# Minibinder variants against the head decoration protein of Desulfarculus sp.

Target sequence: MSFDLTETKSIFFNPDELATAVVLWPGTPQERTINAIWREAAHTASLGQAQVDAGKPAILCHPSDLEGVKAGQGSTPLTIPANPRLLVPGGNYTVARNQPDGSGFRLLYLHEARP

Starting binder sequence: SLKKKIIKELEELQDDLAKEIFSGKKKARKVLKKYRKAFDKGEDIAILRKYVKQIEKYYDEMFALHKLSQNASEEIKALQ

The predicted pose of the binder on its target:
Amino acid sequence: MSFDLTETKSIFFNPDELATAVVLWPGTPQERTINAIWREAAHTASLGQAQVDAGKPAILCHPSDLEGVKAGQGSTPLTIPANPRLLVPGGNYTVARNQPDGSGFRLLYLHEARP
Amino acid sequence: SLKKKIIKELEELQDDLAKEIFSGKKKARKVLKKYRKAFDKGEDIAILRKYVKQIEKYYDEMFALHKLSQNASEEIKALQ
């Protein structure tokens, strides 16, 4: 039996394990928190992404968490609280690109934004 | 029927893949415990990064296993 949607979130995006909080549309009525996996810039550079997105930080996300999320024009703002116990530095970002990761999840490359 | 036998074999594969994913989670949790202790002791950043990379490697393996399970689901759907 394959995992259902709820199971895949708890298995792969567990905040007690590798996932960290990400706040979409911070400070707005649309604000919501999701659990995603932080990918530092050095990790994304090693993926062979030599184009625009090479060396950008990213978050790996469950697709069910991304309703309404836009990249590029009108891009979704987000804040990542620092999470030192996972070496997540935190920061303010906008979504630069949303691409499949090959396993059914979404890799969101991030532009750094000002606080 | 042949379709039912193939579907049963694909479902059994998915069960085995699920077991491997949970085994990977167990391994990742063990490394995470070591990481948290090292972090609390103030170990060097290079050591901490190595632990995080190990956890990420286990998760990447789990993602690959999940992909195989999704492929099996697509095959089952195509047979029905």

All structures and outcomes here are computational predictions, and none has been confirmed by experiment.

## Arginine in place of Val52, leucine in place of Phe63

The predicted affinity conferred by these two binder swaps exceeds that of the starting sequence. Val52 touches only target Leu87, whereas the longer arginine also lies against target Leu18 and hydrogen-bonds to the target backbone at Trp38 and Leu86. Leu63 keeps the phenylalanine's contacts with target Phe12, Leu60 and Phe105. The new hydrogen bonds may explain the gain, although neither swap is tested alone. Both are carried forward, and this variant becomes the parent sequence.

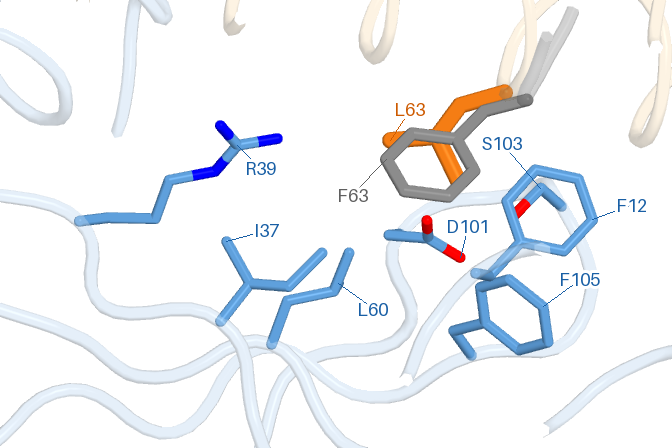
Leucine in place of Phe63 near target Phe12, Leu60 and Phe105, with the old side chain gray, the new one orange and target residues blue. Here and below, any dashes link polar atoms that lie close in one sampled model; some don't hold up in repeat predictions, and the text doesn't count them.

## Tyrosine in place of Asp60, histidine in place of Gln70

In silico, this variant's affinity declines sharply relative to the parent sequence. Asp60 forms a salt bridge with target Arg39 and a hydrogen bond with target His43. Tyrosine rests against both and still bonds to the histidine, but has no charge to pair with the arginine. His70 gains contact with target Ser103 and Gly104. The lost salt bridge probably outweighs the added packing, and neither swap is kept.

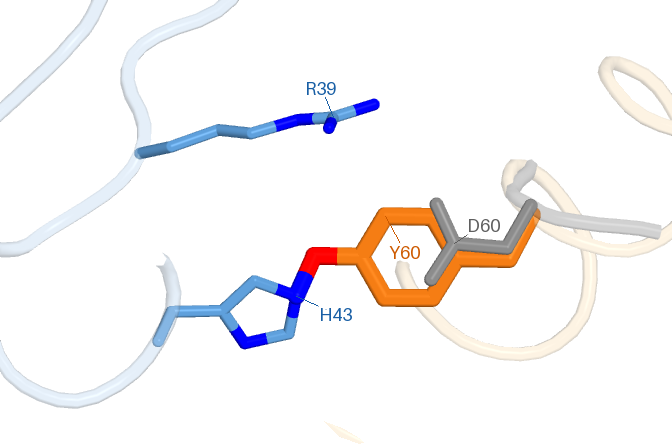
Tyrosine in place of Asp60, with target Arg39 and His43.

## Phenylalanine in place of Gln14, tryptophan in place of Phe39

Against the target, these swaps make for an essentially unchanged binder in the prediction. Phe14 extends the glutamine's contact with target Met1 to Ser2 and Phe3, while Trp39 covers target Pro84 and Arg85 as phenylalanine does. Elsewhere, binder His66 and Ser73 gain contacts, but binder Ile21 loses target Phe12. The larger side chains bring no evident net benefit, and the parent sequence stands.

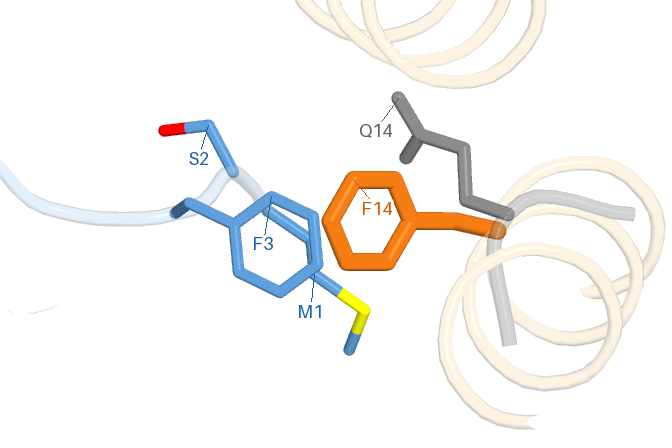
Phenylalanine in place of Gln14, with target Met1, Ser2 and Phe3.

## Alanine in place of Arg36, valine in place of Arg52

For binding to the target, this pair is predicted to be harmful. Ala36 cannot make the arginine's hydrogen bond to the backbone of target Asp16. Val52 retains target Leu87 but gives up Leu18 and the backbone bonds at Trp38 and Leu86. Gains elsewhere, including a salt bridge from binder Lys53 to target Glu40, apparently do not compensate.

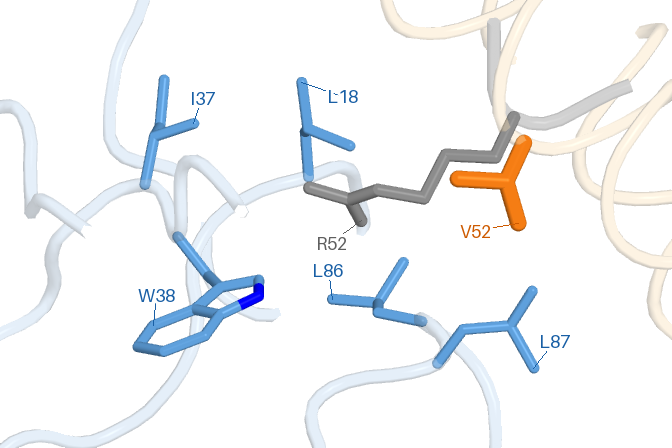
Valine in place of Arg52, with target Leu18, Trp38, Leu86 and Leu87.

## Valine in place of Gln14, valine in place of Arg52

Given these swaps, modelled binding drops below that of the parent sequence. Val14 touches target Ser2 as well as Met1, while Val52 again reaches only target Leu87. Because binder Arg36 is intact this time, the loss of Arg52 is the likeliest common cause of both declines.

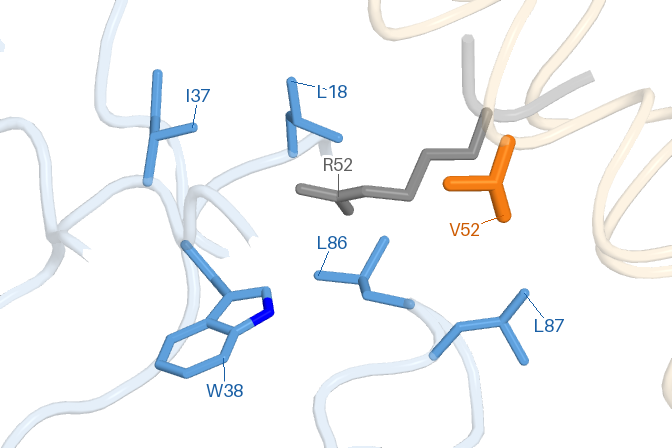
Valine in place of Arg52, beside target Leu18, Ile37, Trp38, Leu86 and Leu87.

## Valine in place of Glu56, tryptophan in place of Asp60

When these swaps are applied, binding is expected to weaken greatly. Position 56 only grazes the target with either side chain. Trp60 reaches target Leu47 but forfeits the aspartate's bonds to target Arg39 and His43, and binder Lys25 and His66 each lose a hydrogen bond to the target backbone. The result again suggests that bulk cannot replace the negative charge at position 60.

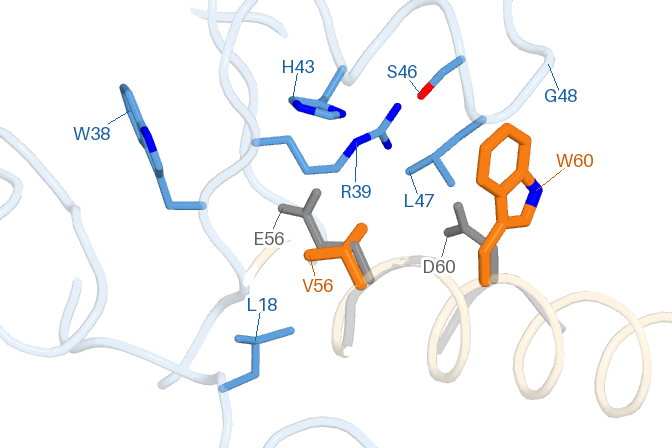
Tryptophan in place of Asp60 and valine in place of Glu56, with target Leu18, Arg39, His43 and Leu47.

## Alanine in place of Leu32, phenylalanine in place of Arg52

The computed affinity conferred by this pair trails that of the parent sequence. Leu32 lies against target Glu17, a contact that the shorter alanine does not hold. Phe52 settles among target Leu18, Leu86 and Leu87, which suit a nonpolar ring, but it cannot donate the arginine's hydrogen bonds. The salt bridge from binder Asp40 to target Arg85 also disappears. Either swap could be responsible.

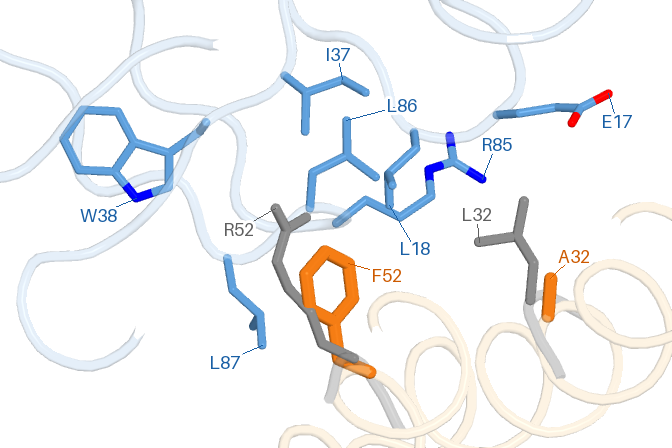
Phenylalanine in place of Arg52 and alanine in place of Leu32, with target Glu17, Leu18, Leu86 and Leu87.

## Glutamine in place of Phe39, isoleucine in place of Met62

In silico, this variant's affinity falls far below that of the parent sequence. Gln39 stays against target Arg85 but exchanges the ring's packing on target Pro84 for a backbone hydrogen bond. Ile62 touches target Phe12, as methionine does. Losing the flat ring or adding a branched side chain to the helix may be costly, but the contacts do not explain so large a decline.

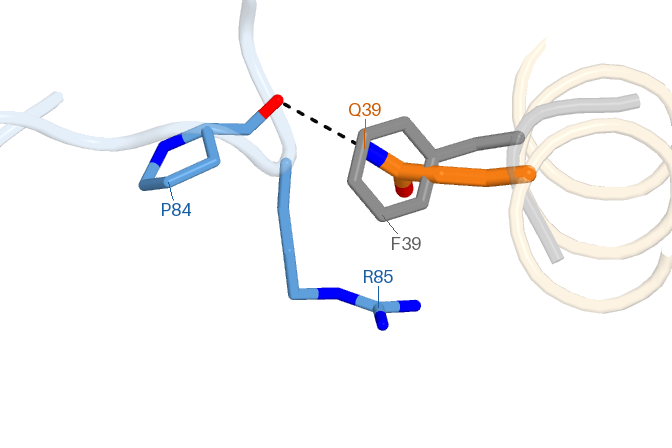
Glutamine in place of Phe39, with target Pro84 and Arg85.

## Phenylalanine in place of Leu63, alanine in place of Ser69

These swaps make for a worse predicted binder than the parent sequence. Phe63 meets the same target residues as leucine, namely Phe12, Leu60 and Phe105, and Ala69 loses a faint contact with target Ser2. In the other helix, binder Phe22 loses target Phe3 and Ile11. The bulkier ring at position 63 may shift how the binder sits, though the alanine could also contribute.

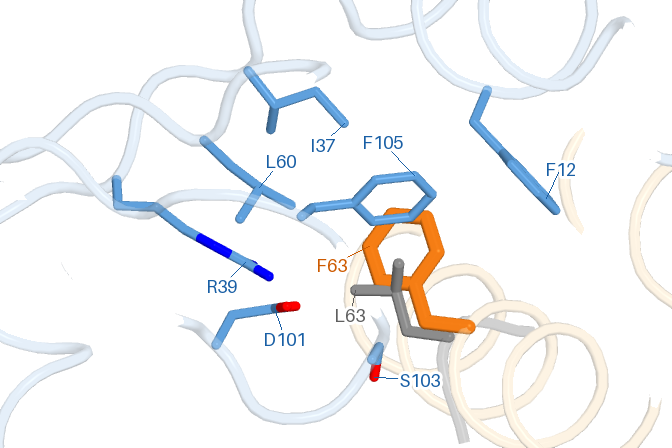
Phenylalanine in place of Leu63, with target Phe12, Leu60 and Phe105.

## Aspartate in place of Leu32, methionine in place of His66

For modelled binding, this combination is harmful. Asp32 loses contact with target Glu17, whose like charge may repel it. Met66 keeps target Phe12 and gains packing against Phe3 and Ser103, but lacks the histidine's contact with target Phe105 and its hydrogen bond to the Ser103 backbone. The two effects cannot be separated.

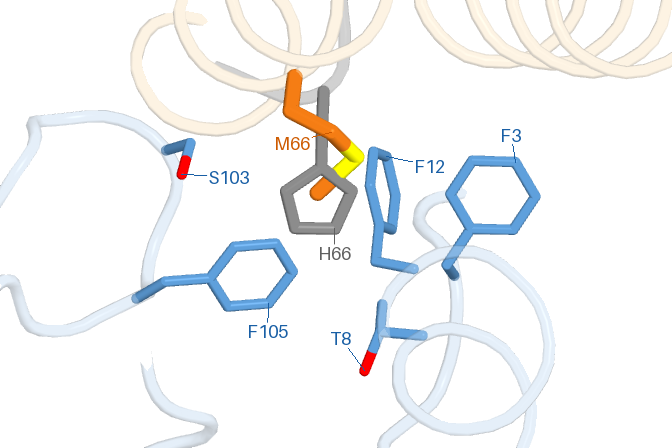
Methionine in place of His66, with target Phe3, Phe12, Ser103 and Phe105.

## Serine in place of Leu32, tryptophan in place of Arg52

Predicted binding to the target drops with these swaps. Ser32 has no lasting contact with target Glu17. Trp52 covers target Leu18, Leu86 and Leu87 without reproducing the arginine's backbone hydrogen bonds, and binder Arg36 loses its bond to target Asp16. As in the Phe52 variant, a ring seems an incomplete substitute for arginine, but both variants also remove Leu32.

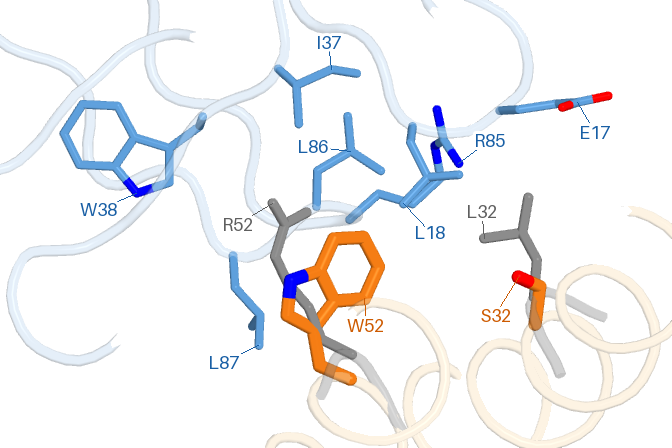
Tryptophan in place of Arg52 and serine in place of Leu32, with target Glu17, Leu18, Leu86 and Leu87.

## Serine in place of Ile21, asparagine in place of Leu32

With these swaps applied, binding is expected to weaken severely. In the parent sequence, Ile21 nestles against target Phe3 and Phe12, and Leu32 against target Glu17. The variant cannot be placed reliably on the target, so its contacts are unknown. Making both residues polar plausibly removes too much hydrophobic surface from the first helix.

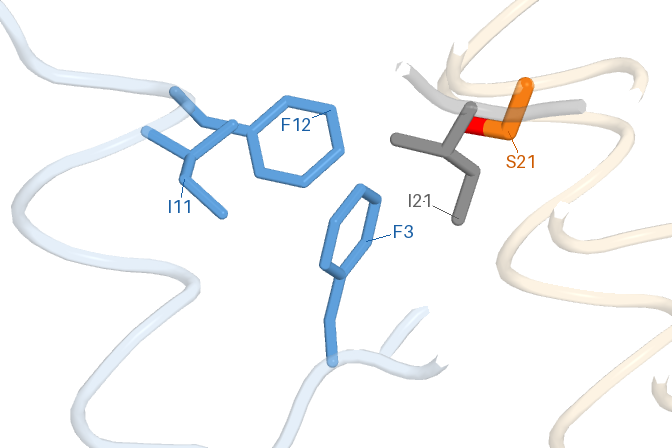
Serine in place of Ile21, with target Phe3, Ile11 and Phe12.

## Leucine in place of Phe22, aspartate in place of Ser69

The predicted affinity conferred by these swaps exceeds that of the parent sequence. Leu22 preserves packing against target Phe3 and Ile11, so a ring appears unnecessary there. Whereas Ser69 only brushes target Ser2, aspartate rests against it and forms a hydrogen bond. That bond is a plausible source of the gain, although the leucine may also fit better. Both swaps enter the parent sequence.

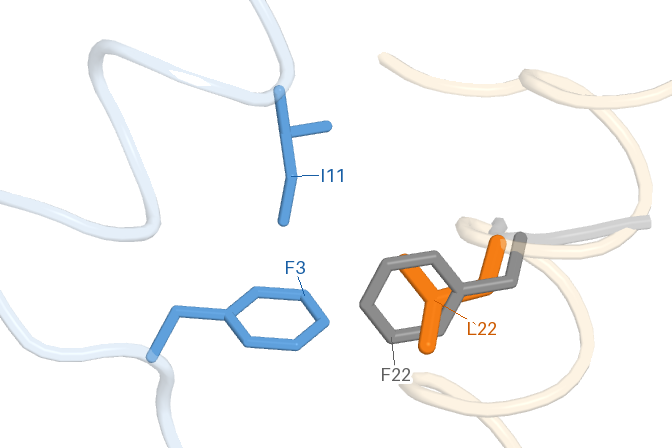
Leucine in place of Phe22, with target Phe3 and Ile11.

## Serine in place of Glu11, tyrosine in place of Phe39

In silico, this variant's affinity is on par with the updated parent sequence. Neither glutamate nor serine at position 11 engages the target steadily. Tyr39 keeps the packing against target Pro84 and Arg85, and its hydroxyl seems to add little. Neither swap is retained.

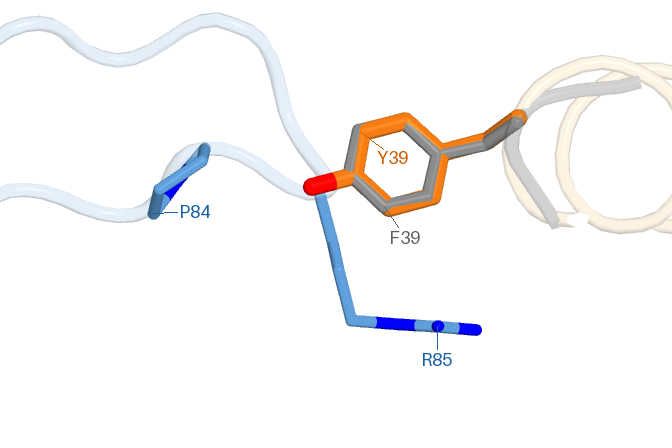
Tyrosine in place of Phe39, with target Pro84 and Arg85.

## Phenylalanine in place of Ile55, histidine in place of Asp60

Against the target, this pair makes for a far worse predicted binder. Phe55 touches target Leu18 as isoleucine does, while His60 loses the salt bridge to target Arg39 and finds no steady partner. Crowding by Phe55 is possible, but a steep decline with three different replacements for Asp60 points to the missing charge pair.

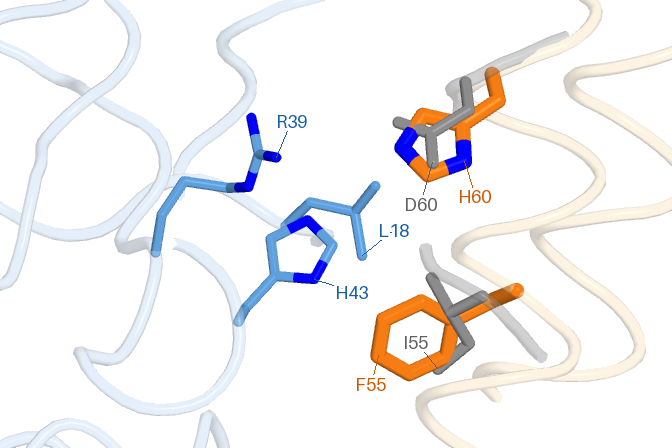
Phenylalanine in place of Ile55 and histidine in place of Asp60, with target Leu18, Arg39 and His43.

## Phenylalanine in place of Asp15, alanine in place of Leu22

For computed binding, these swaps are very harmful. Asp15 has no steady partner, and phenylalanine there only skims target Met1. Ala22 loses target Phe3 and Ile11. In addition, binder Ile21 loses target Phe12, and binder Asp69 its hydrogen bond to target Ser2. Position 22 probably needs enough hydrophobic bulk to seat this part of the interface.

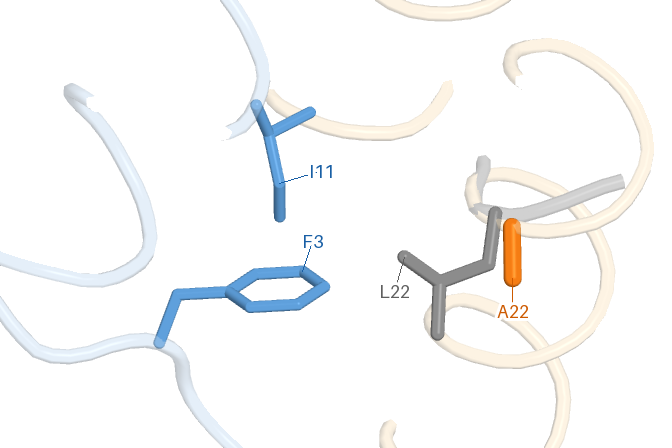
Alanine in place of Leu22, with target Phe3 and Ile11.

## Threonine in place of Asp15, histidine in place of Phe39

Given these swaps, modelled binding stays about level, and the parent sequence stands. Position 15 remains without steady contact. His39 lies against target Arg85 and trades packing on target Pro84 for a backbone hydrogen bond. Glutamine makes the same contacts in a much poorer variant, which hints that a ring matters here, although the accompanying swaps differ.

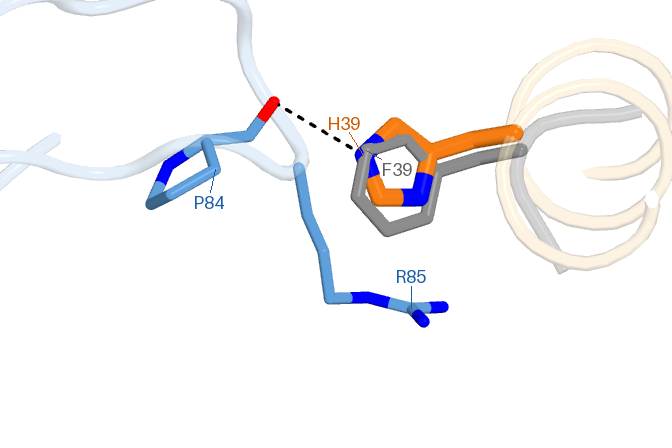
Histidine in place of Phe39, with target Pro84 and Arg85.

## Histidine in place of Phe39, arginine in place of Glu56

When this pair is applied, binding is expected to weaken. Arg56 replaces the glutamate's marginal contacts with a salt bridge to target Glu40. However, His39 now touches only target Arg85, binder Asp40 loses its salbridge partner Arg85, and binder Tyr35 loses target Leu87. Since His39 is tolerated in the preceding variant, Arg56 is the likelier cause, perhaps because it brings positive charge near target Arg39.

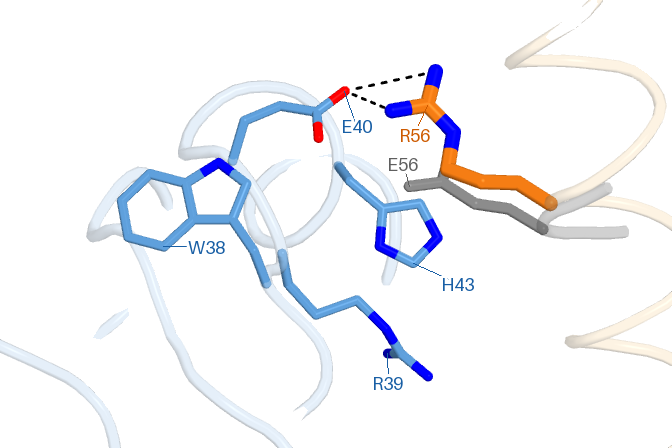
Arginine in place of Glu56, with target Trp38, Arg39, Glu40 and His43.

## Isoleucine in place of Leu22, phenylalanine in place of Ile45

The predicted affinity conferred by these swaps roughly equals that of the parent sequence. Ile22 maintains the leucine's contacts with target Phe3 and Ile11. Phe45 reaches target Leu87, which Ile45 does not hold, and binder Arg49 gains a salt bridge to target Glu40. These additions bring no evident advantage, and neither swap is kept.

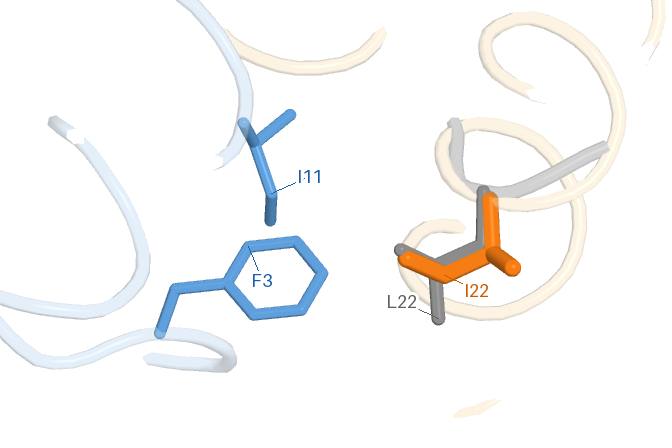
Isoleucine in place of Leu22, with target Phe3 and Ile11.

## The final design and what the predictions favor

The best design carries leucine in place of Phe22, arginine in place of Val52, leucine in place of Phe63 and aspartate in place of Ser69. It is predicted to bind far better than the starting sequence, with a confidently modelled interface.

Final binder sequence: SLKKKIIKELEELQDDLAKEILSGKKKARKVLKKYRKAFDKGEDIAILRKYRKQIEKYYDEMLALHKLDQNASEEIKALQ

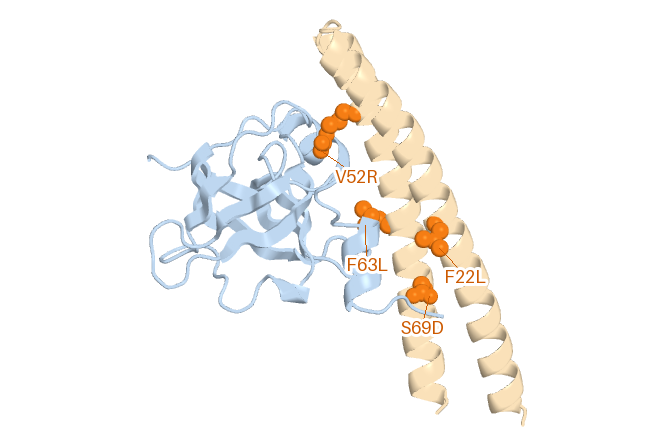
The final complex, with the target pale blue, the binder pale orange and side chains that differ from the start as orange spheres.

The predictions favor two helices that share a hydrophobic face. Binder Ala18, Ile21 and Leu22 cover target Phe3, while binder Tyr59, Met62, Leu63 and His66 gather around target Phe12, and binder Ile55 meets target Leu18. Leucine or isoleucine suits position 22, and leucine appears preferable to phenylalanine at 63. Position 39 accepts several aromatic rings against target Pro84 and Arg85.

Around this face, the predictions favor specific polar partners: aspartate at 60 for target Arg39, arginine at 52 for the target backbone at Trp38 and Leu86, and aspartate at 69 for target Ser2. Binder Lys25 and Arg29 pair with target Glu17, which binder Leu32 also touches, and binder Asp40 pairs with target Arg85.

Because the swaps come in pairs, preferences at single positions remain inferences. The predictions argue against removing the charge at 60, replacing Arg52 with a hydrophobic residue, and putting small or polar side chains at 21, 22 or 32. More tentatively, they disfavor glutamine at 39 and arginine at 56. Added aromatic bulk at 14 or 45 creates contacts without a clear gain in predicted binding.